The starting design is a nanobody, a single antibody domain, directed at shikimate kinase from Syntrophobacteraceae. The model finds no reliable way to seat it on the target. All structures and binding effects here are computed predictions, and none comes from experiment.

Target sequence: MKKGKIALIGFRATGKSLVGKILAMKTHWPLVDMDKELIASLGQDIDSYVRTYGWESFREAESKLLHALAERERLVVSTGGGVIERTVNREKLKEQFFVVWLRASPETIHARLLQDPETGANRPPLTHLPMENEIEEVLRRRAPLYEEIADLILDTDDASPEELVSRIILSAASS

Starting nanobody: DVQLVESGGGLVQPGGSLRLSCAASESLFSVYSMAWYRQGPGEQRELVAVIAWNGITRYADSVKGRFTISRDNAKNMVYLLMSNLRPEDTAVYYCNRVNSEPWGQGTQVTVSS

The two are predicted to dock like this:
């Protein structure tokens, strides 16, 4: 593989955690879930942290973790949906990782969040809009940023995690 | 799969000290946040100490100032230095990645006069 590490990017509920687990098993590389490690280091869930200290403080912690991971080899990183908000993170991801954008329609994302509301409870709202409209608005703004740095774009709406992982491995090996 | 092996427990008098060790088989151990937990007789397992991937440590109130968590990333080790032990510290101690399964057998610490 030309790049010795893989980053999964995309909005929440697009399958990054499950795809990441299977990818890690198949590659025999460790998986790092950035949100899980941030929660551990910050000592509270992301919603509570952001309510107390603000988004900018959270984004700084997120950047520090990403940059530390970028110095390692042979790992799969599942990123938070907002990791691409800071330019320095986009530059680091593009330079150091094979970047996979796991994409899903707003309708699929909404349906998945309704089935597992605990996933959403660890994230403060990004807007004042109802969830359906928030998903569409945030995704419209972020999609160009995901597209800018992705080496591979995969739609998760109708594909099995195993199929997605096979395509990731094949594409990463040929880059 | 990560294997975690706890050791270093034993019988100690109140006020004594012990150092627990946790050996991990994971090659990229340094990117994980690690923790010690304990479970006393008839009690639920409780978090004792955390050492995050970036070295930040946190402690349960009941052990703060007496216990020190540390890690050696070159050896894939986590340690718990327990000082000024009290009878209420008697428990089986477990290490693990934060919020992870499965659990090992743990190591027994018994503090009695």
């Amino acid at each position: 593989m030309k790049k010795g590490k893989i980053a999964l990017i995309g909005f929440r509920a697009t399958g990054k955690s499950l795809v990441g687990k299977i990818l890690a098993m198949k590659t025999h590389w460790p998986l790092v879930d950035m949100d899980k490690e941030l929660i551990a280091s910050l000592g509270q869930d992301i919603d509570s942290y952001v309510r107390t200290y603000g988004w900018e403080s959270f984004r700084e912690a997120e950047s520090k973790l990403l940059h530390a991971l970028a110095e390692r080899e042979r790992l799969v990183v599942s990123t938070g949906g907002g990791v691409i908000e800071r330019t320095v993170n986009r530059e680091k991801l593009k330079e150091q990782f094979f970047v996979v954008w796991l994409r899903a329609s707003p309708e699929t994302i909404h349906a998945r969040l309704l089935q597992d509301p605990e996933t959403g409870a660890n994230r403060p709202p990004l807007t004042h809009l109802p969830m359906e409209n928030e998903i569409e608005e945030v995704l419209r703004r972020r999609a160009p940023l995901y597209e800018e740095i992705a080496d591979l774009i995969l739609d998760t709406d109708d594909a099995s995690p195993e199929e997605l992982v096979s395509r990731i491995i094949l594409s990463a090996a040929s880059s | 799969d990560v294997q975690l092996v706890e050791s270093g427990g034993g019988l100690v008098q109140p006020g004594g000290s012990l150092r627990l060790s946790c050996a991990a088989s994971e090659s990229l151990f340094s990117v994980y946040s690690m923790a010690w937990y304990r479970q006393g007789p008839g009690e639920q397992r409780e978090l004792v100490a955390v050492i995050a991937w970036n070295g930040i440590t946190r402690y349960a109130d009941s052990v703060k100032g007496r216990f020190t968590i540390s890690r050696d990333n070159a050896k894939n080790m986590v340690y718990l230095l327990m000082s000024n032990l009290r009878p209420e510290d008697t428990a089986v101690y477990y290490c693990n990645r934060v919020n992870s399964e499965p659990w090992g057998q743990g190591t027994q610490v018994t503090v009695s006069s």

Residues are numbered sequentially along each chain, with no antibody numbering scheme. Each step is compared with the baseline, the best design so far.

## Step 1: Val31Phe

Val31Phe, in the binder's CDR1 loop, is predicted to weaken binding. An aromatic ring offers more nonpolar surface than valine, but neither version settles on the target, so contacts cannot explain the difference.

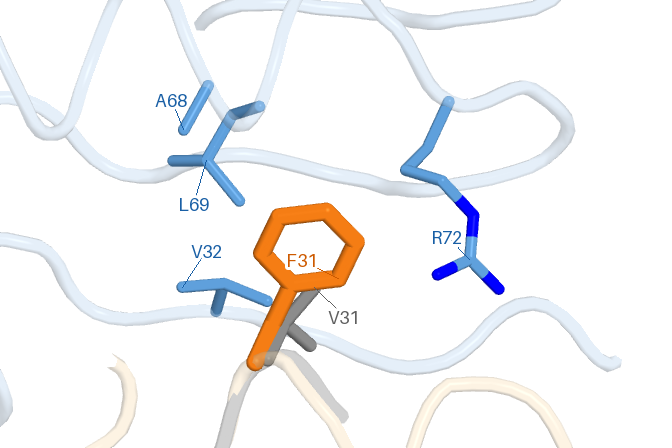
Val31Phe with target Val32, Ala68, Leu69 and Arg72, showing the old side chain in gray, the new one in orange and the target's residues in blue. These views use one predicted model apiece and draw its polar contacts as dashes; only those that persist from model to model count as bonds in the text.

## Step 2: Tyr32Ser

With Tyr32Ser, also in CDR1, computed binding goes down. Serine keeps a hydroxyl and gives up the ring. The placement is still uncertain, so the loss cannot be traced to a contact.

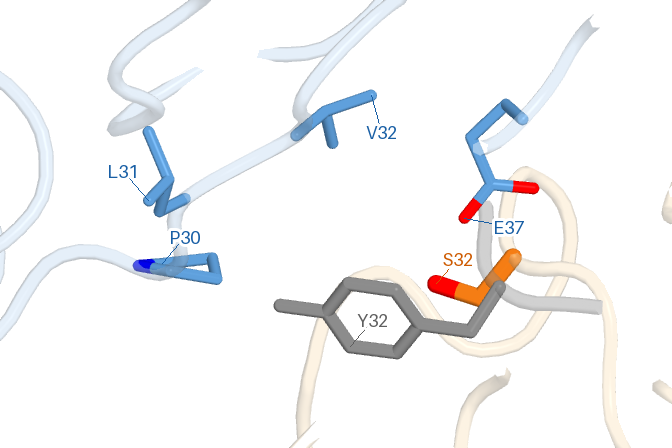
Tyr32Ser with target Pro30, Leu31, Val32 and Glu37.

## Step 3: Trp53Ile

Trp53Ile, in CDR2, is predicted to strengthen binding. A credible pose appears, with the isoleucine resting against Ala68 on a target helix. A branched hydrocarbon plausibly suits that small nonpolar side chain. This design becomes the baseline.

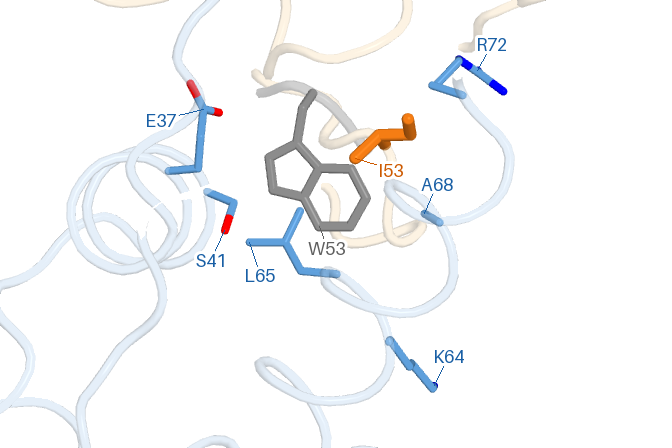
Trp53Ile with target Glu37, Ser41, Lys64, Leu65, Ala68 and Arg72.

## Step 4: Arg58His

The predicted effect of Arg58His, in CDR2, is strongly negative. In the baseline, the arginine hydrogen-bonds to the backbone of target Ala40 and Ser41 and lies against Ser41, Leu42 and Gly43. With histidine, the model can no longer place the binder reliably. This particular design may depend on arginine's longer reach.

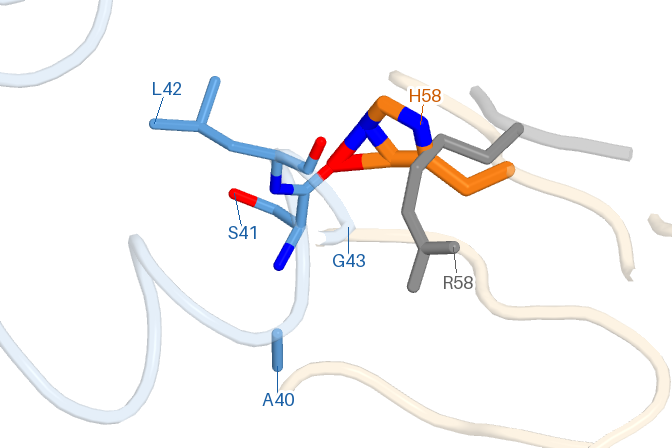
Arg58His with target Ala40, Ser41, Leu42 and Gly43.

## Step 5: Tyr32Val/Asn54Asp

Tyr32Val/Asn54Asp, spanning CDR1 and CDR2, is inferior by the score. Binder Tyr32 rests on target Val32, while binder Asn54 hydrogen-bonds to the backbone of target Ala61 and touches Lys64 and Leu65. The variant has no dependable pose. Aspartate cannot donate a hydrogen bond as asparagine can, which may matter here, but the two replacements cannot be separated.

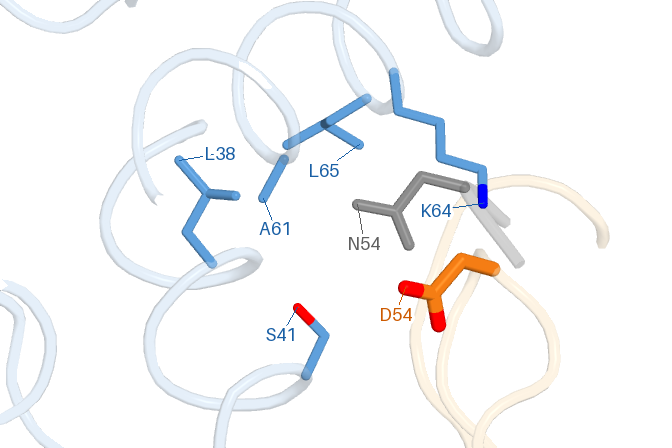
Asn54Asp with target Ser41, Ala61, Lys64 and Leu65.

## Step 6: Tyr32Val/Ile53Trp/Asn99Asp

Computed binding goes up with Tyr32Val/Ile53Trp/Asn99Asp, which alters every CDR and becomes the baseline. The pose shifts. The restored Trp53 covers target Lys64 and Leu65 as well as Ala68, a broad patch suited to a large ring. Binder Val32 only grazes target Val32 and Glu37, and Asp99 in CDR3 brings a negative charge just within reach of target Lys36.

Elsewhere, binder Leu28 settles against target Arg72 and Leu75, binder Val31 moves from target Val32 to Ala68, and binder Asn54 lets go of Ala61 and Lys64. No single replacement can take the credit.

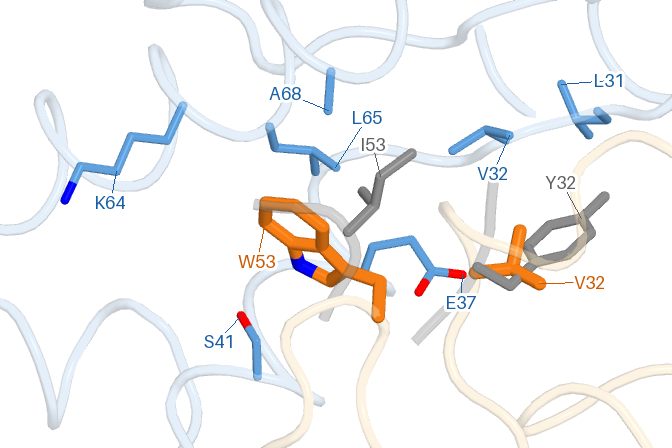
Ile53Trp and Tyr32Val with target Val32, Glu37, Lys64, Leu65 and Ala68.

## Step 7: Val32Phe

Val32Phe leaves predicted binding essentially unchanged. The ring reaches target Pro30 and Val32 more fully than valine does, and binder Arg58 gains a hydrogen bond to the target's Ser41 backbone. However, binder Leu28 loses target Leu75 and binder Val31 loses Ala68. Gains and losses appear to cancel, and the baseline keeps valine.

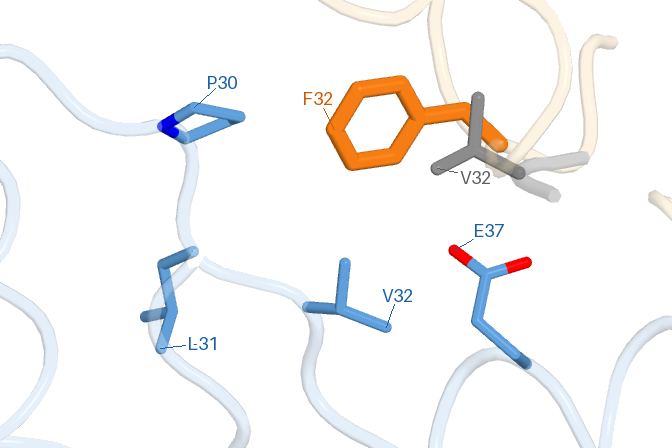
Val32Phe with target Pro30, Leu31, Val32 and Glu37.

## Step 8: Glu26Val/Val32Lys/Trp53His

Glu26Val/Val32Lys/Trp53His is predicted to weaken binding greatly, and the pose becomes unreliable. In the baseline, binder Glu26 merely brushes target Pro30 and binder Val32 makes only light contact, whereas Trp53 covers target Lys64, Leu65 and Ala68. A smaller, more polar ring may serve that patch poorly, and lysine may be awkward beside target Val32, but neither is tested alone.

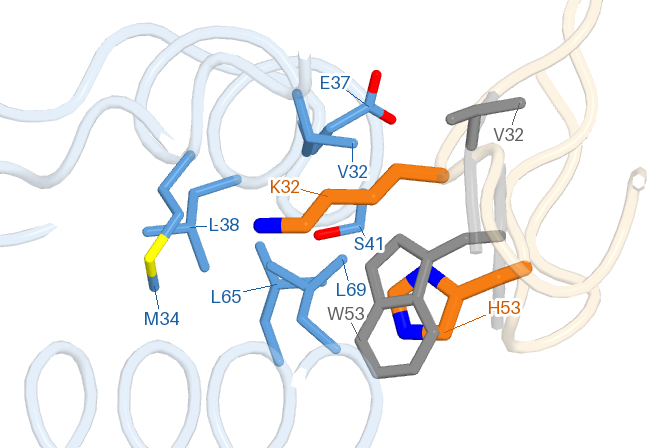
Trp53His and Val32Lys, laid onto the earlier design's pose, with target Val32, Glu37, Ser41 and Leu65.

## Step 9: Asn54Asp

On its own, Asn54Asp is superior by the score and enters the baseline. The asparagine hardly meets target Ser41, while aspartate, a good acceptor for a hydroxyl, hydrogen-bonds to it. Binder Trp53 adds contact with target Glu37, and binder Arg58 gains hydrogen bonds to the backbone of Ser41 and Leu42. The contrast with step 5 may reflect the shifted pose, in which this position no longer bonds to target Ala61.

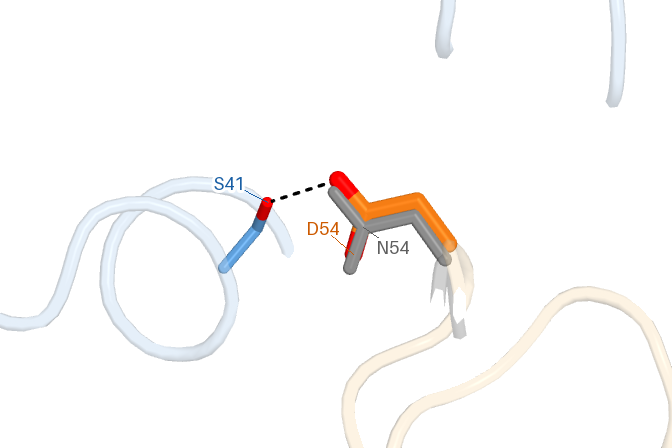
Asn54Asp with target Ser41.

## Step 10: Ser30Asp/Arg58His

The predicted effect of Ser30Asp/Arg58His is positive, and both are carried forward. In CDR1, a serine that scarcely reaches target Arg72 becomes an aspartate that forms a salt bridge with it. His58 keeps the arginine's hydrogen bonds to the backbone of target Ala40 and Ser41, trades the one to Leu42 for Gly43, and still rests on Gly43.

The charge pair is a plausible source of the gain, though it is not isolated. Histidine is accommodated here, unlike in step 4, which suggests that its effect depends on the rest of the interface.

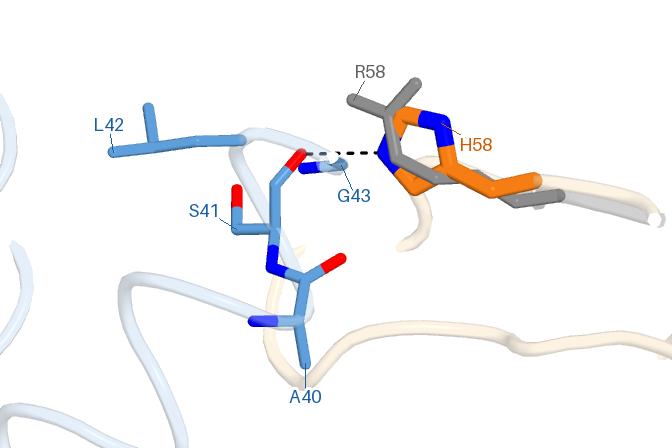
Arg58His with target Ala40, Ser41, Leu42 and Gly43.

## Step 11: Ile56Lys/Thr57Ile

Ile56Lys/Thr57Ile, in CDR2, is predicted to strengthen binding and gives a new baseline. Their own contacts do not explain this: position 56 skims target Ser41 before and after, and position 57 has no lasting contact. Binder Ala52 now rests on target Ala40, and binder Val98 on Lys36, so the effect may be an indirect adjustment of the loops.

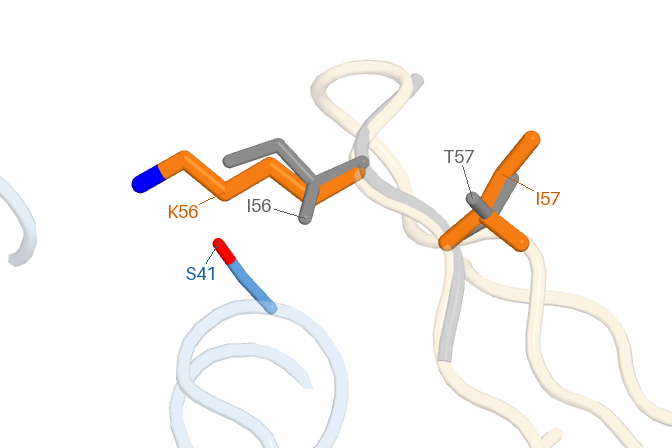
Ile56Lys and Thr57Ile with target Ser41.

## Step 12: Val32Tyr/His58Arg

Computed binding drops sharply with Val32Tyr/His58Arg, which restores two starting residues. The tyrosine rests on target Val32 and hydrogen-bonds to the backbone of Leu31. Binder Arg97, however, loses its own bond to that backbone and its salt bridge with target Glu37, suggesting that tyrosine displaces it. Arg58 touches target Gly43 without the histidine's backbone hydrogen bonds, and binder Val50 leaves Ala40. Either replacement could be responsible.

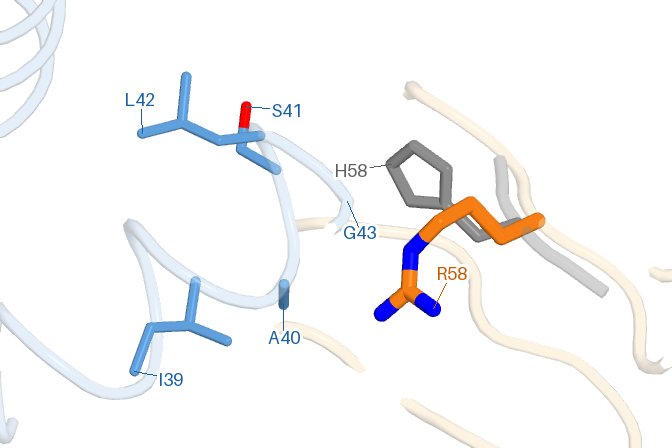
His58Arg with target Ala40, Ser41, Leu42 and Gly43.

## Step 13: Leu28Phe/Lys56Gly

Leu28Phe/Lys56Gly is far inferior by the score. Binder Leu28 fits against target Pro30, Arg72 and Leu75, whereas phenylalanine keeps Pro30 and exchanges the others for Val32. Glycine loses the lysine's faint contact with target Ser41 and may loosen CDR2. A poorer fit and a more flexible loop are both possible causes.

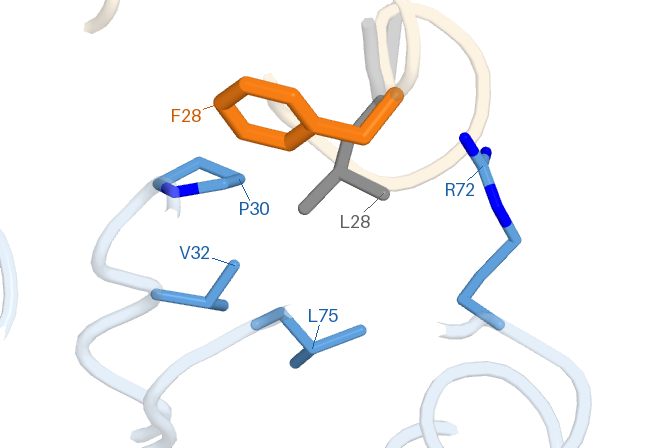
Leu28Phe with target Pro30, Val32, Arg72 and Leu75.

## Step 14: Ala52Tyr

For Ala52Tyr, in CDR2, the predicted effect is strongly negative. Both side chains sit against target Ala40 and Ser41, but the neighbors rearrange. Binder Val31 gains target Ala68 and Trp53 bonds to Ser41, while binder Asp54 loses its Ser41 hydrogen bond, Val50 loses Ala40 and Val98 loses Lys36. The ring is probably too bulky for so close an approach to the helix.

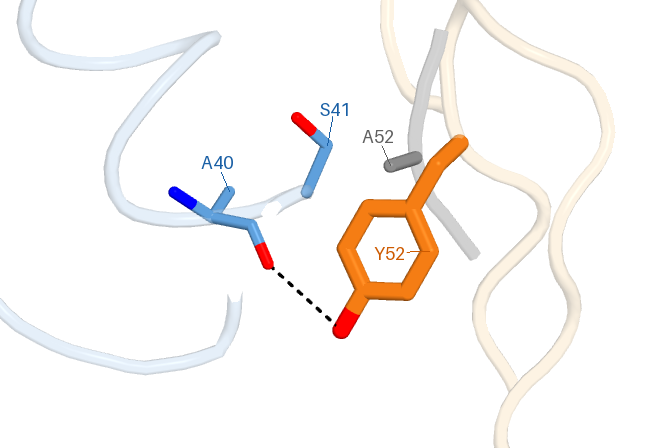
Ala52Tyr with target Ala40 and Ser41.

## Step 15: Ser27Val

Ser27Val, in CDR1, makes no appreciable difference to computed binding. Valine lies against target Pro30, which serine only brushes. The nonpolar match is reasonable but apparently adds little, and the baseline keeps serine.

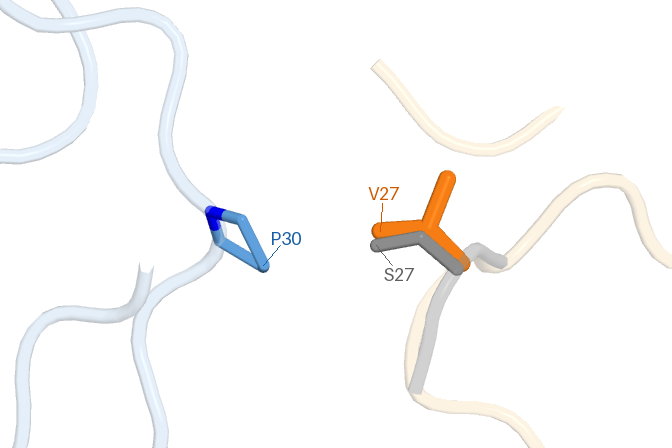
Ser27Val with target Pro30.

## What the target asks of a binder

The best design is the one from step 11. It is far superior to the start by the score and has a confidently modelled interface.

Final nanobody: DVQLVESGGGLVQPGGSLRLSCAASESLFDVVSMAWYRQGPGEQRELVAVIAWDGKIHYADSVKGRFTISRDNAKNMVYLLMSNLRPEDTAVYYCNRVDSEPWGQGTQVTVSS

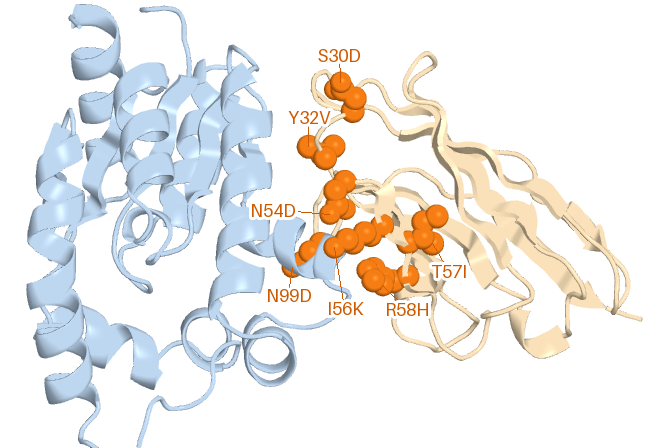
The whole final complex, with the target in pale blue, the binder in pale orange and side chains that differ from the start as orange spheres.

The predictions favor a close fit along the target helix running from Lys36 to Ser41. In the binder's CDR2, small Val50 and Ala52 lie against target Ala40, the acceptor Asp54 bonds to Ser41, and His58 bonds to the backbone at the helix end. Binder Trp53 spans target Glu37, Lys64 and Leu65, although isoleucine is preferred there in the starting background.

They also favor complementary charges: binder Asp30 with target Arg72, Arg97 with Glu37, and Asp99 with Lys36. Binder Ser33 adds hydrogen bonding to Glu37. Medium-sized aliphatic side chains complete the interface, with binder Leu28 on target Pro30, Arg72 and Leu75, Val31 on Arg72, and Val98 on Lys36 and Ala40.

The clearest thing to avoid is bulk at binder position 52. Combined replacements also suggest caution with phenylalanine at 28, lysine or tyrosine at 32, histidine at 53, glycine at 56 and a return to arginine at 58. Extra nonpolar contact with target Pro30 brings no predicted gain, and a new contact is best judged alongside those it displaces.